User: The target is phage tail protein E from Cloacibacillus: MNGEKIIKLAEPVTVGSKTVTELRIRPLKAKHLRGIKIGYDGIEMDALLDLASKITGELPTVIDELSPEDLKALGVAVSDFLPFGAIMGGKQPSAT

The starting design is an antibody Fv: VH: EVQLQQSGPELEKPGASVKISCMASGYTPLGTYINWVKQSNGKSLEWIGNIHPGDGRTRYNQKFKDKATLTVDKSSSTAYMQLKSLTSEDSAVYYCARELLLFGIFLPMDYWGQGTSVTVSS VL: DIVMTQSPATLSVTPGDRVSLSCRASQSIGIDLHWYQQKSHESPRLLIKYNFPTNIPSRFSGSGSGSDFTLSINSVEPEDVGVYYCQNDNKSSSTFGSGTKLEIK

Backbone model:
């Protein structure tokens, strides 16, 4: 992957004296996927919330205050780093 | 590489049925759906419905609910669409396309099959 | 249902031109709009999802929110000939626009 993605928040988040106006999303590492469950409906929104703090470096309290629109934008951006299009073997499992 | 390989062209008579296949390869079908799209006269695109290849759940555009039946064969990673009671209005190119579902968000169709031409002669 | 209106129906241009293709939704859809390109005798190709580019040439960009959306090509190339479709992806009413045909003079 080429590197980080940056999302400019439509609704900046203020927690305490800190105001966050953008999120910087780093490429995923194996440690970020630990504990993530993958089912028939893909990855649940709760998993996005957990993953978001790890890959942006923002505290969960900041993530919990994201607007629904900004959370959707985060999910779309993160999806490009997830290798579900090819990672689960790269081919159908009839031989396994 | 993700690939969706569709079956070849069909020529049918009015009143017949046809079954089109879409074989998926190059990915594991978790968090994915196969969508079917009709293109009439090389112009209008119409969503027919989708199917989850893992458990066979389906959703249909109400317009096509009584025309199309979507099924899967999990062992061959192949999705099928059956069109029944064919008329000349069913003459079109039909595409299958992959759609990811992540974080409760449907991502748009990122990989498309090559299309299957169906011609219904009068 | 949400109606997606694309304009113009056909756009004839010279290579190097900057062009804008319009897509309008009959009601607000936020950012839930996608753009596809279909070249002659090919399947549609996803270009833009939620205003994010996919793996596509940098001359393509998407913008807009609410009900008015634009696909921009900042310097048209001959290979860009084809039909461009917008799509609103609502589970109960996923709909495509009627397309804009881009052609070279």
């Amino acid at each position: 992957m080429n590197g980080e993605k940056i999302i400019k928040l439509a609704e900046p988040v203020t927690v305490g004296s800190k105001t966050v106006t953008e999120l910087r999303i780093r490429p995923l590492k194996a440690k970020h996927l630990r504990g993530i469950k993958i089912g028939y409906d893909g990855i649940e929104m709760d998993a996005l919330l957990d993953l978001a703090s790890k890959i942006t470096g923002e505290l969960p309290t900041v993530i919990d205050e994201l607007s629904p629109e900004d959370l959707k934008a985060l999910g779309v951006a993160v999806s490009d780093f997830l290798p579900f299009g090819a990672i689960m073997g790269g081919k159908q499992p009839s031989a396994t | 590489e993700v690939q969706l390989q569709q079956s070849g062209p069909e020529l049918e008579k009015p009143g017949a049925s046809v079954k089109i296949s879409c074989m998926a390869s190059g990915y594991t079908p978790l968090g994915t759906y196969i969508n079917w799209v009709k293109q009439s006269n090389g112009k209008s695109l119409e969503w027919i419905g989708n199917i989850h290849p893992g458990d066979g759940r389906t959703r249909y555009n109400q317009k096509f609910k009584d025309k199309a039946t979507l099924t899967v064969d999990k062992s061959s990673s192949t999705a099928y669409m059956q069109l029944k009671s064919l008329t000349s209005e069913d003459s079109a190119v039909y595409y299958c396309a992959r759609e990811l579902l992540l974080f409760g968000i449907f991502l748009p169709m990122d990989y498309w099959g090559q299309g299957t031409s169906v011609t219904v002669s009068s | 249902d949400i109606v997606m209106t694309q304009s113009p129906a056909t756009l004839s241009v010279t290579p190097g031109d900057r062009v804008s293709l319009s897509c309008r939704a009959s009601q607000s859809i936020g950012i839930d709009l996608h753009w596809y390109q279909q070249k002659s005798h090919e399947s549609p190709r996803l270009l833009i999802k939620y205003n994010f580019p996919t793996n596509i040439p940098s001359r393509f960009s998407g913008s807009g929110s609410g009900s008015d959306f634009t696909l921009s090509i900042n310097s048209v190339e001959p290979e860009d000939v084809g039909v461009y479709y917008c799509q609103n992806d609502n589970k109960s009413s996923s709909t495509f626009g009627s397309g804009t045909k881009l052609e070279i003079k």

How does it sit on the target?

Model: Structures and outcomes here are all computed, so a prediction settles each comparison, with no assay behind it. Numbering is sequential along each chain. HC and LC mark the binder's heavy and light chains, and residues without either label are the target's.

CDR-H3 supplies a hydrophobic core. HC F103 nestles among I43, M45, L48, G75, V78 and L82, and forms a backbone hydrogen bond with I43. Beside it, HC L102 touches I43, S79 and F84, while HC I105 rests on K72 and G75.

CDR-H1 and CDR-H2 meet the loop from I38 to D41, where HC H52 hydrogen-bonds to the Y40 backbone and HC R57 pairs with D41. Along a target helix, LC Y50 and LC F52 cover V76, flanked by salt bridges from LC D32 to K72 and LC K49 to D80.

User: What does HC P29F + HC I105L do?

Model: It scores below the starting design. In CDR-H1, HC F29 finds no stable contact, just like the proline, while HC L105 still rests on K72 and G75. LC K49 gains V76, but HC L30 loses I38 and HC G31 loses its backbone hydrogen bond to Y40. A looser hold on that loop may be the cost, though either mutation could be responsible.

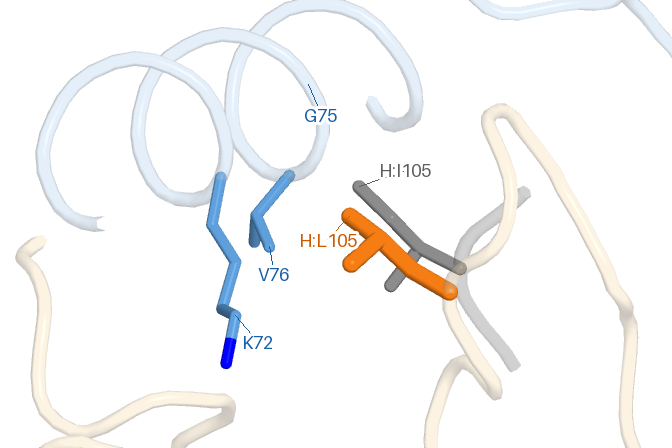
HC I105L near target K72, G75 and V76, with the old side chain gray, the new one orange and target residues blue. These views use one predicted model apiece and draw its polar contacts as dashes; the text counts only contacts that most of the models share.

User: And HC F103Y?

Model: This is predicted to impair binding, and the model no longer places the antibody reliably. The phenylalanine sits in a largely nonpolar pocket. Burying a hydroxyl there without a partner would be costly, which is a plausible reason, but there is no dependable pose to check it against.

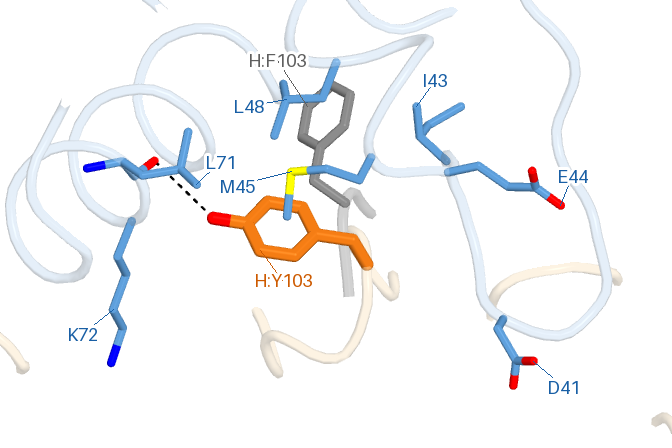
HC F103Y with target I43, M45 and L48 among the surrounding residues.

User: How about HC P29Y + HC L30I?

Model: The pair ranks better and becomes the current lead. Where proline had no lasting contact, HC Y29 lies against I38, G42 and F84 and hydrogen-bonds to the I43 backbone. HC I30 keeps the leucine's contacts with I38, G39 and Y40. HC L102 adds L82, although the bond from HC G31 to Y40 goes. Tyrosine seems suited to a spot offering both nonpolar surface and a backbone partner, but this design cannot separate the two mutations.

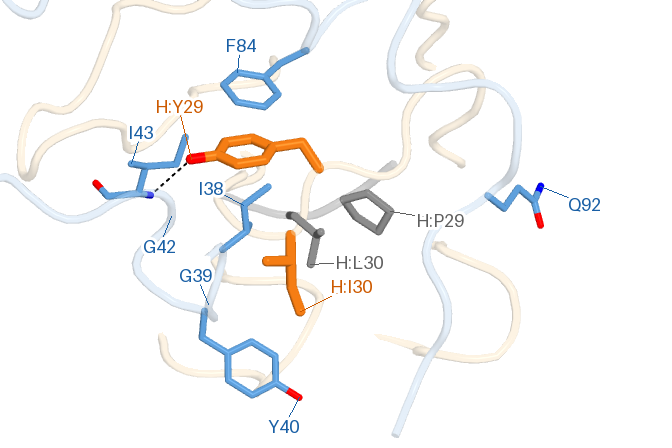
HC P29Y + HC L30I beside target I38, G39, Y40, G42, I43 and F84.

User: What happens with HC I105L + LC F52R?

Model: It scores far below the current lead. HC L105 keeps K72 and G75. In CDR-L2, LC R52 retains the phenylalanine's contact with V76 and adds A77 and a salt bridge to D80, but it also approaches the positively charged K5. Farther off, HC Y29 loses I38, G42 and its hydrogen bond to I43. Either that loss or charge repulsion could contribute.

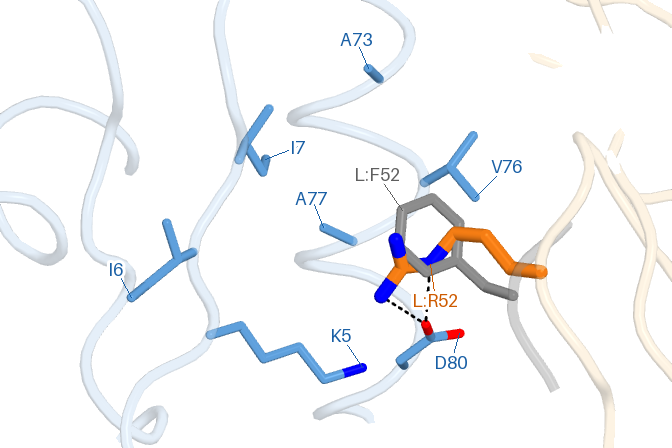
LC F52R with target K5, V76, A77 and D80.

User: What about HC T28E?

Model: The calculation disfavors it. The threonine in CDR-H1 hydrogen-bonds to the M88 backbone, whereas glutamate only grazes G90 and K91. Its neighbor HC Y29 also loses I38, G42 and the I43 bond, suggesting that the short polar residue helps position the loop.

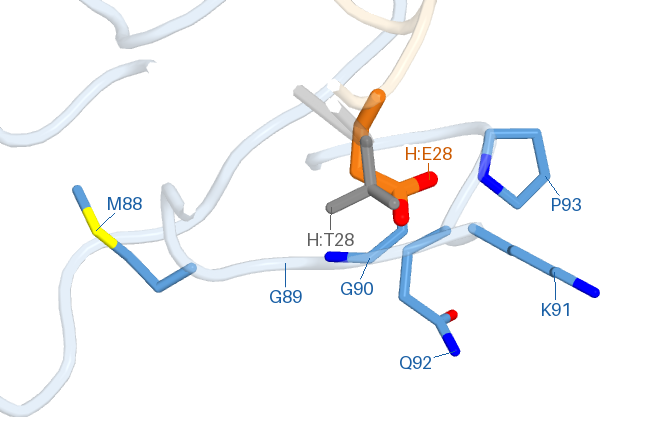
HC T28E beside the target stretch from M88 to P93.

User: And HC Y27Q + HC G104D?

Model: Together they are predicted to diminish binding sharply, and no reliable pose emerges. In the current lead, HC Y27 only skims F84, G85, G89 and G90, and HC G104 brushes I43, so lost contacts explain little. Both may support loop shape, and aspartate would put a charge next to HC F103, but neither mutation is seen alone.

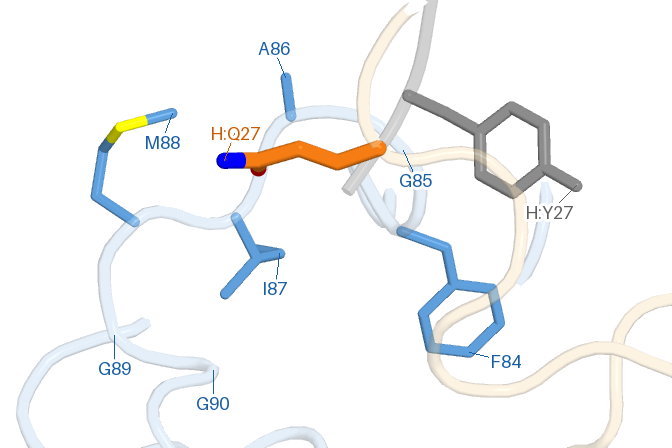
HC Y27Q beside the target stretch from F84 to G90.

User: What does HC I105L do by itself?

Model: It ranks worse than the current lead. Leucine keeps K72 but loses G75. HC G31 regains its bond to Y40, while HC Y29 gives up I38, G42 and the I43 bond. Isoleucine branches closer to the backbone, and that shape may seat CDR-H3 better against the helix.

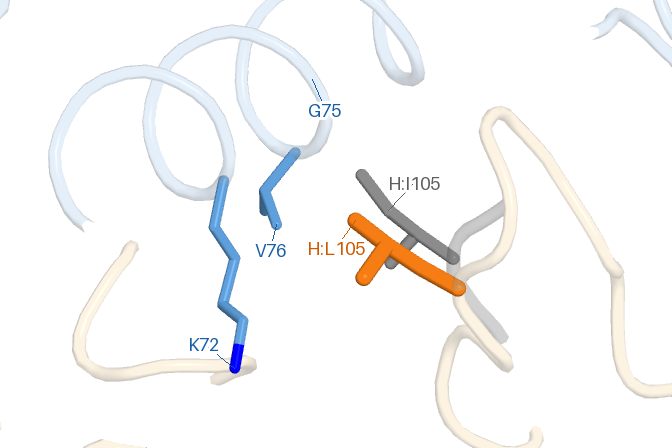
HC I105L with target K72, G75 and V76.

User: How does HC Y29E + HC L102Y fare?

Model: It is predicted to impair binding. HC E29 holds none of the tyrosine's contacts, and HC I30 loses Y40. HC Y102 keeps I43, S79 and L82 but drops F84, while HC L107 picks up S79. Both mutated positions thus let go of F84. Glutamate is probably a poor match for that nonpolar patch, though the blame cannot be divided.

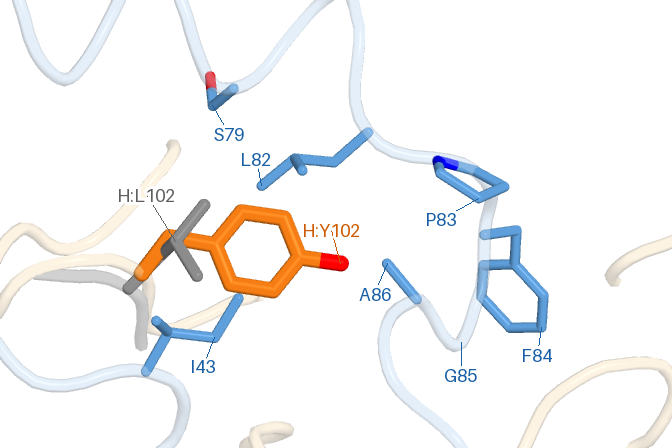
HC L102Y with target I43, S79, L82 and F84.

User: And HC Y29F?

Model: This scores below the current lead. Removing just the hydroxyl costs the I43 hydrogen bond and the packing on I38, G42 and F84 as well. HC I30 also loses Y40, and HC L102 loses L82. The hydroxyl appears to anchor the ring, so an aromatic side chain alone is not enough.

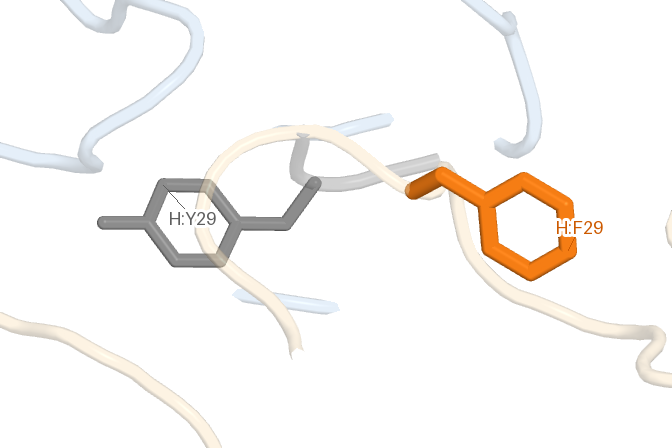
HC Y29F, with the old binder overlaid on the new pose and no target residue near enough to draw.

User: What about HC Y29F + HC L100M?

Model: The calculation disfavors the combination. HC F29 again has no stable contact, and HC L102 again loses L82. In CDR-H3, HC M100 touches F84 as the leucine does. Since HC Y29F ranks worse alone, this says little about methionine.

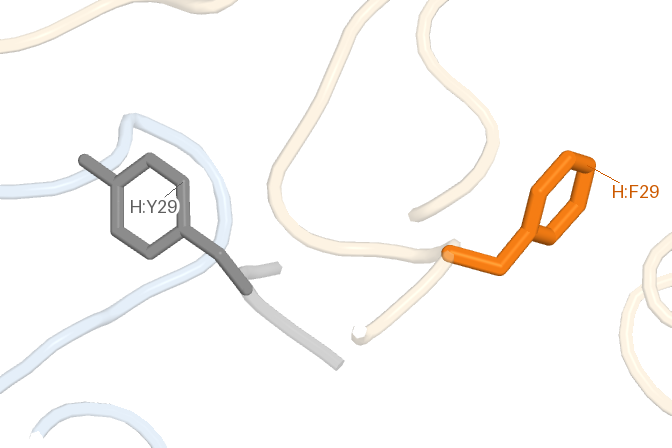
HC Y29F in the double mutant, with the old binder overlaid on the new pose and no target residue within drawing range.

User: What does HC I30P do?

Model: It is predicted to boost binding, and this design is now the current lead. Proline keeps I38 and G39 but gives up Y40, while HC I105 gains V76. These contacts do not clearly explain the gain. Proline restricts the backbone and may hold CDR-H1 in a shape that suits HC Y29.

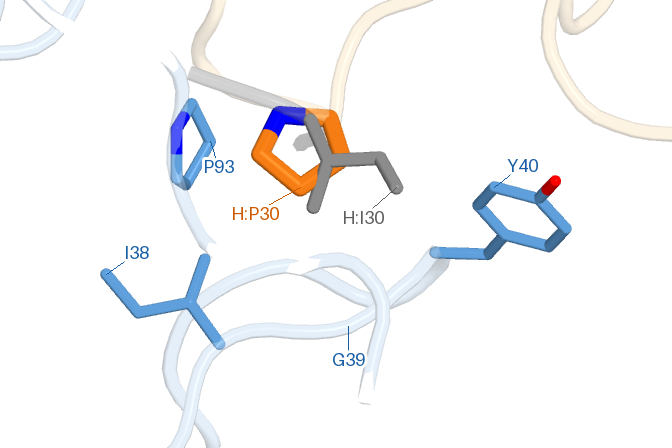
HC I30P with target I38, G39, Y40 and P93.

User: And HC G31L?

Model: It ranks far worse. Glycine only brushes the loop from G39 to G42, whereas leucine presses on I38, G42 and F84, the surface HC Y29 uses. HC P30 gains Y40, but HC Y29 loses G42 and both its packing and its hydrogen bond with I43. The leucine seems to crowd out a more useful neighbor.

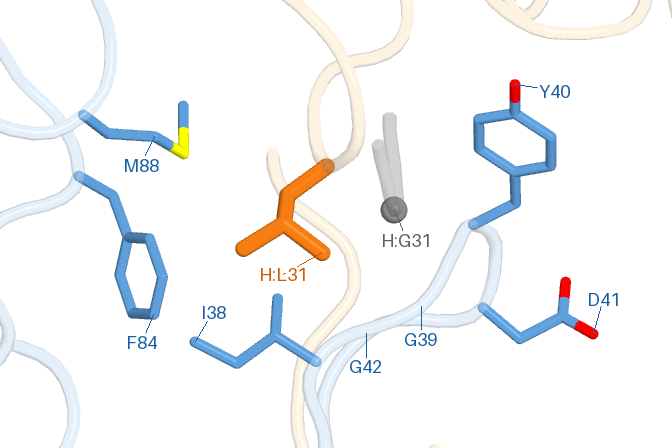
HC G31L with target I38, G39, Y40, D41, G42 and F84.

User: How about HC F103L + LC D32F?

Model: The design scores far below the current lead, with no trustworthy pose. Leucine offers less surface to the pocket around M45 and L48, and phenylalanine in CDR-L1 cannot replace the aspartate's salt bridge to K72. Either change could account for the drop.

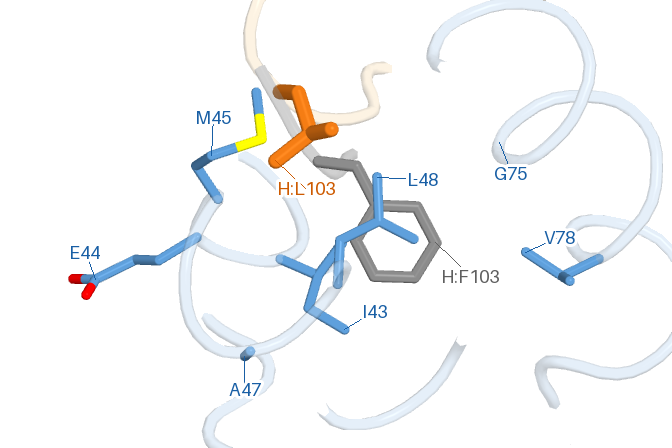
HC F103L with target I43, M45, L48, G75 and V78.

User: What happens with HC H52A + HC F103V?

Model: They are predicted to diminish binding greatly, and the placement is again uncertain. Alanine lacks the histidine ring that lies on Y40 and hydrogen-bonds to its backbone. Valine is probably too short to fill the phenylalanine's pocket. Their separate costs are unknown.

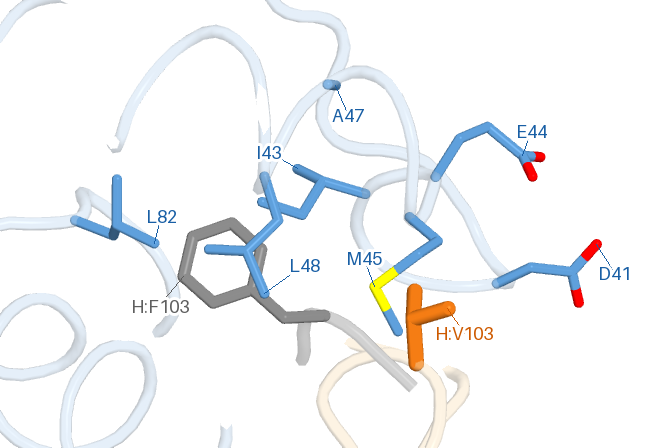
HC F103V with target I43, M45, L48 and L82.

User: And HC L100I + LC F52R?

Model: The calculation favors this pair, making it the current lead. HC I100 keeps the leucine's contact with F84. LC R52 keeps V76 and adds A77 and the D80 salt bridge, despite lying near K5. Arginine plausibly suits this spot because its long stem covers nonpolar surface while its tip reaches the acid. Yet it makes the same contacts in the much poorer design with HC I105L, so context matters, and neither mutation earns sole credit.

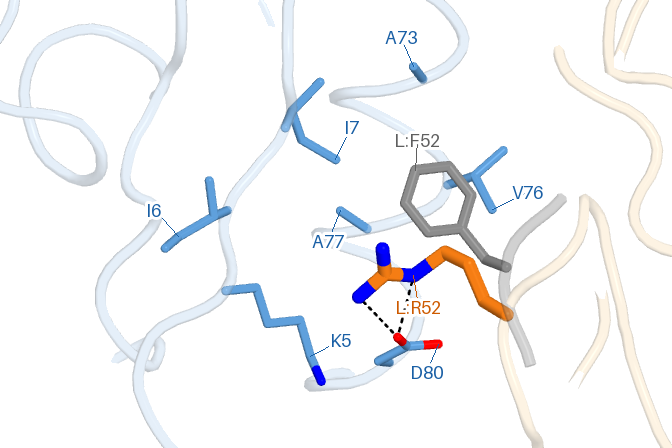
LC F52R near target K5, V76, A77 and D80.

User: Which design is best overall?

Model: The one just described, which carries HC P29Y + HC L30P + HC L100I + LC F52R relative to the start. It ranks far better than the starting design, and its interface is predicted with confidence.

Its sequence is: VH: EVQLQQSGPELEKPGASVKISCMASGYTYPGTYINWVKQSNGKSLEWIGNIHPGDGRTRYNQKFKDKATLTVDKSSSTAYMQLKSLTSEDSAVYYCAREILLFGIFLPMDYWGQGTSVTVSS VL: DIVMTQSPATLSVTPGDRVSLSCRASQSIGIDLHWYQQKSHESPRLLIKYNRPTNIPSRFSGSGSGSDFTLSINSVEPEDVGVYYCQNDNKSSSTFGSGTKLEIK

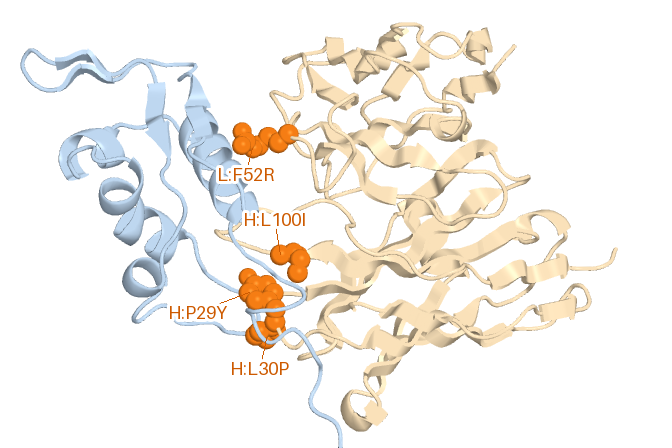
The whole final complex, with the target pale blue, the binder pale orange and side chains that differ from the start as orange spheres.

User: What does this target want from a binder?

Model: The predictions favor a hydrophobic CDR-H3 core, with HC F103 in the pocket around M45 and L48, HC L102 and HC I100 against F84, and isoleucine at HC 105 on the helix. In CDR-H1 they favor threonine at HC 28, tyrosine at HC 29 bonding to the I43 backbone, proline at HC 30, and glycine at HC 31 to leave room.

Around that core, the best design keeps HC H52 on Y40 and complementary charges: HC R57 for D41, LC D32 for K72, and LC K49 and LC R52 for D80. These are not tested individually.

The predictions argue against tyrosine at HC 103, leucine at HC 105 or HC 31, glutamate at HC 28, and losing the hydroxyl at HC 29. Smaller side chains at HC 103 also look risky, though they appear only alongside other mutations.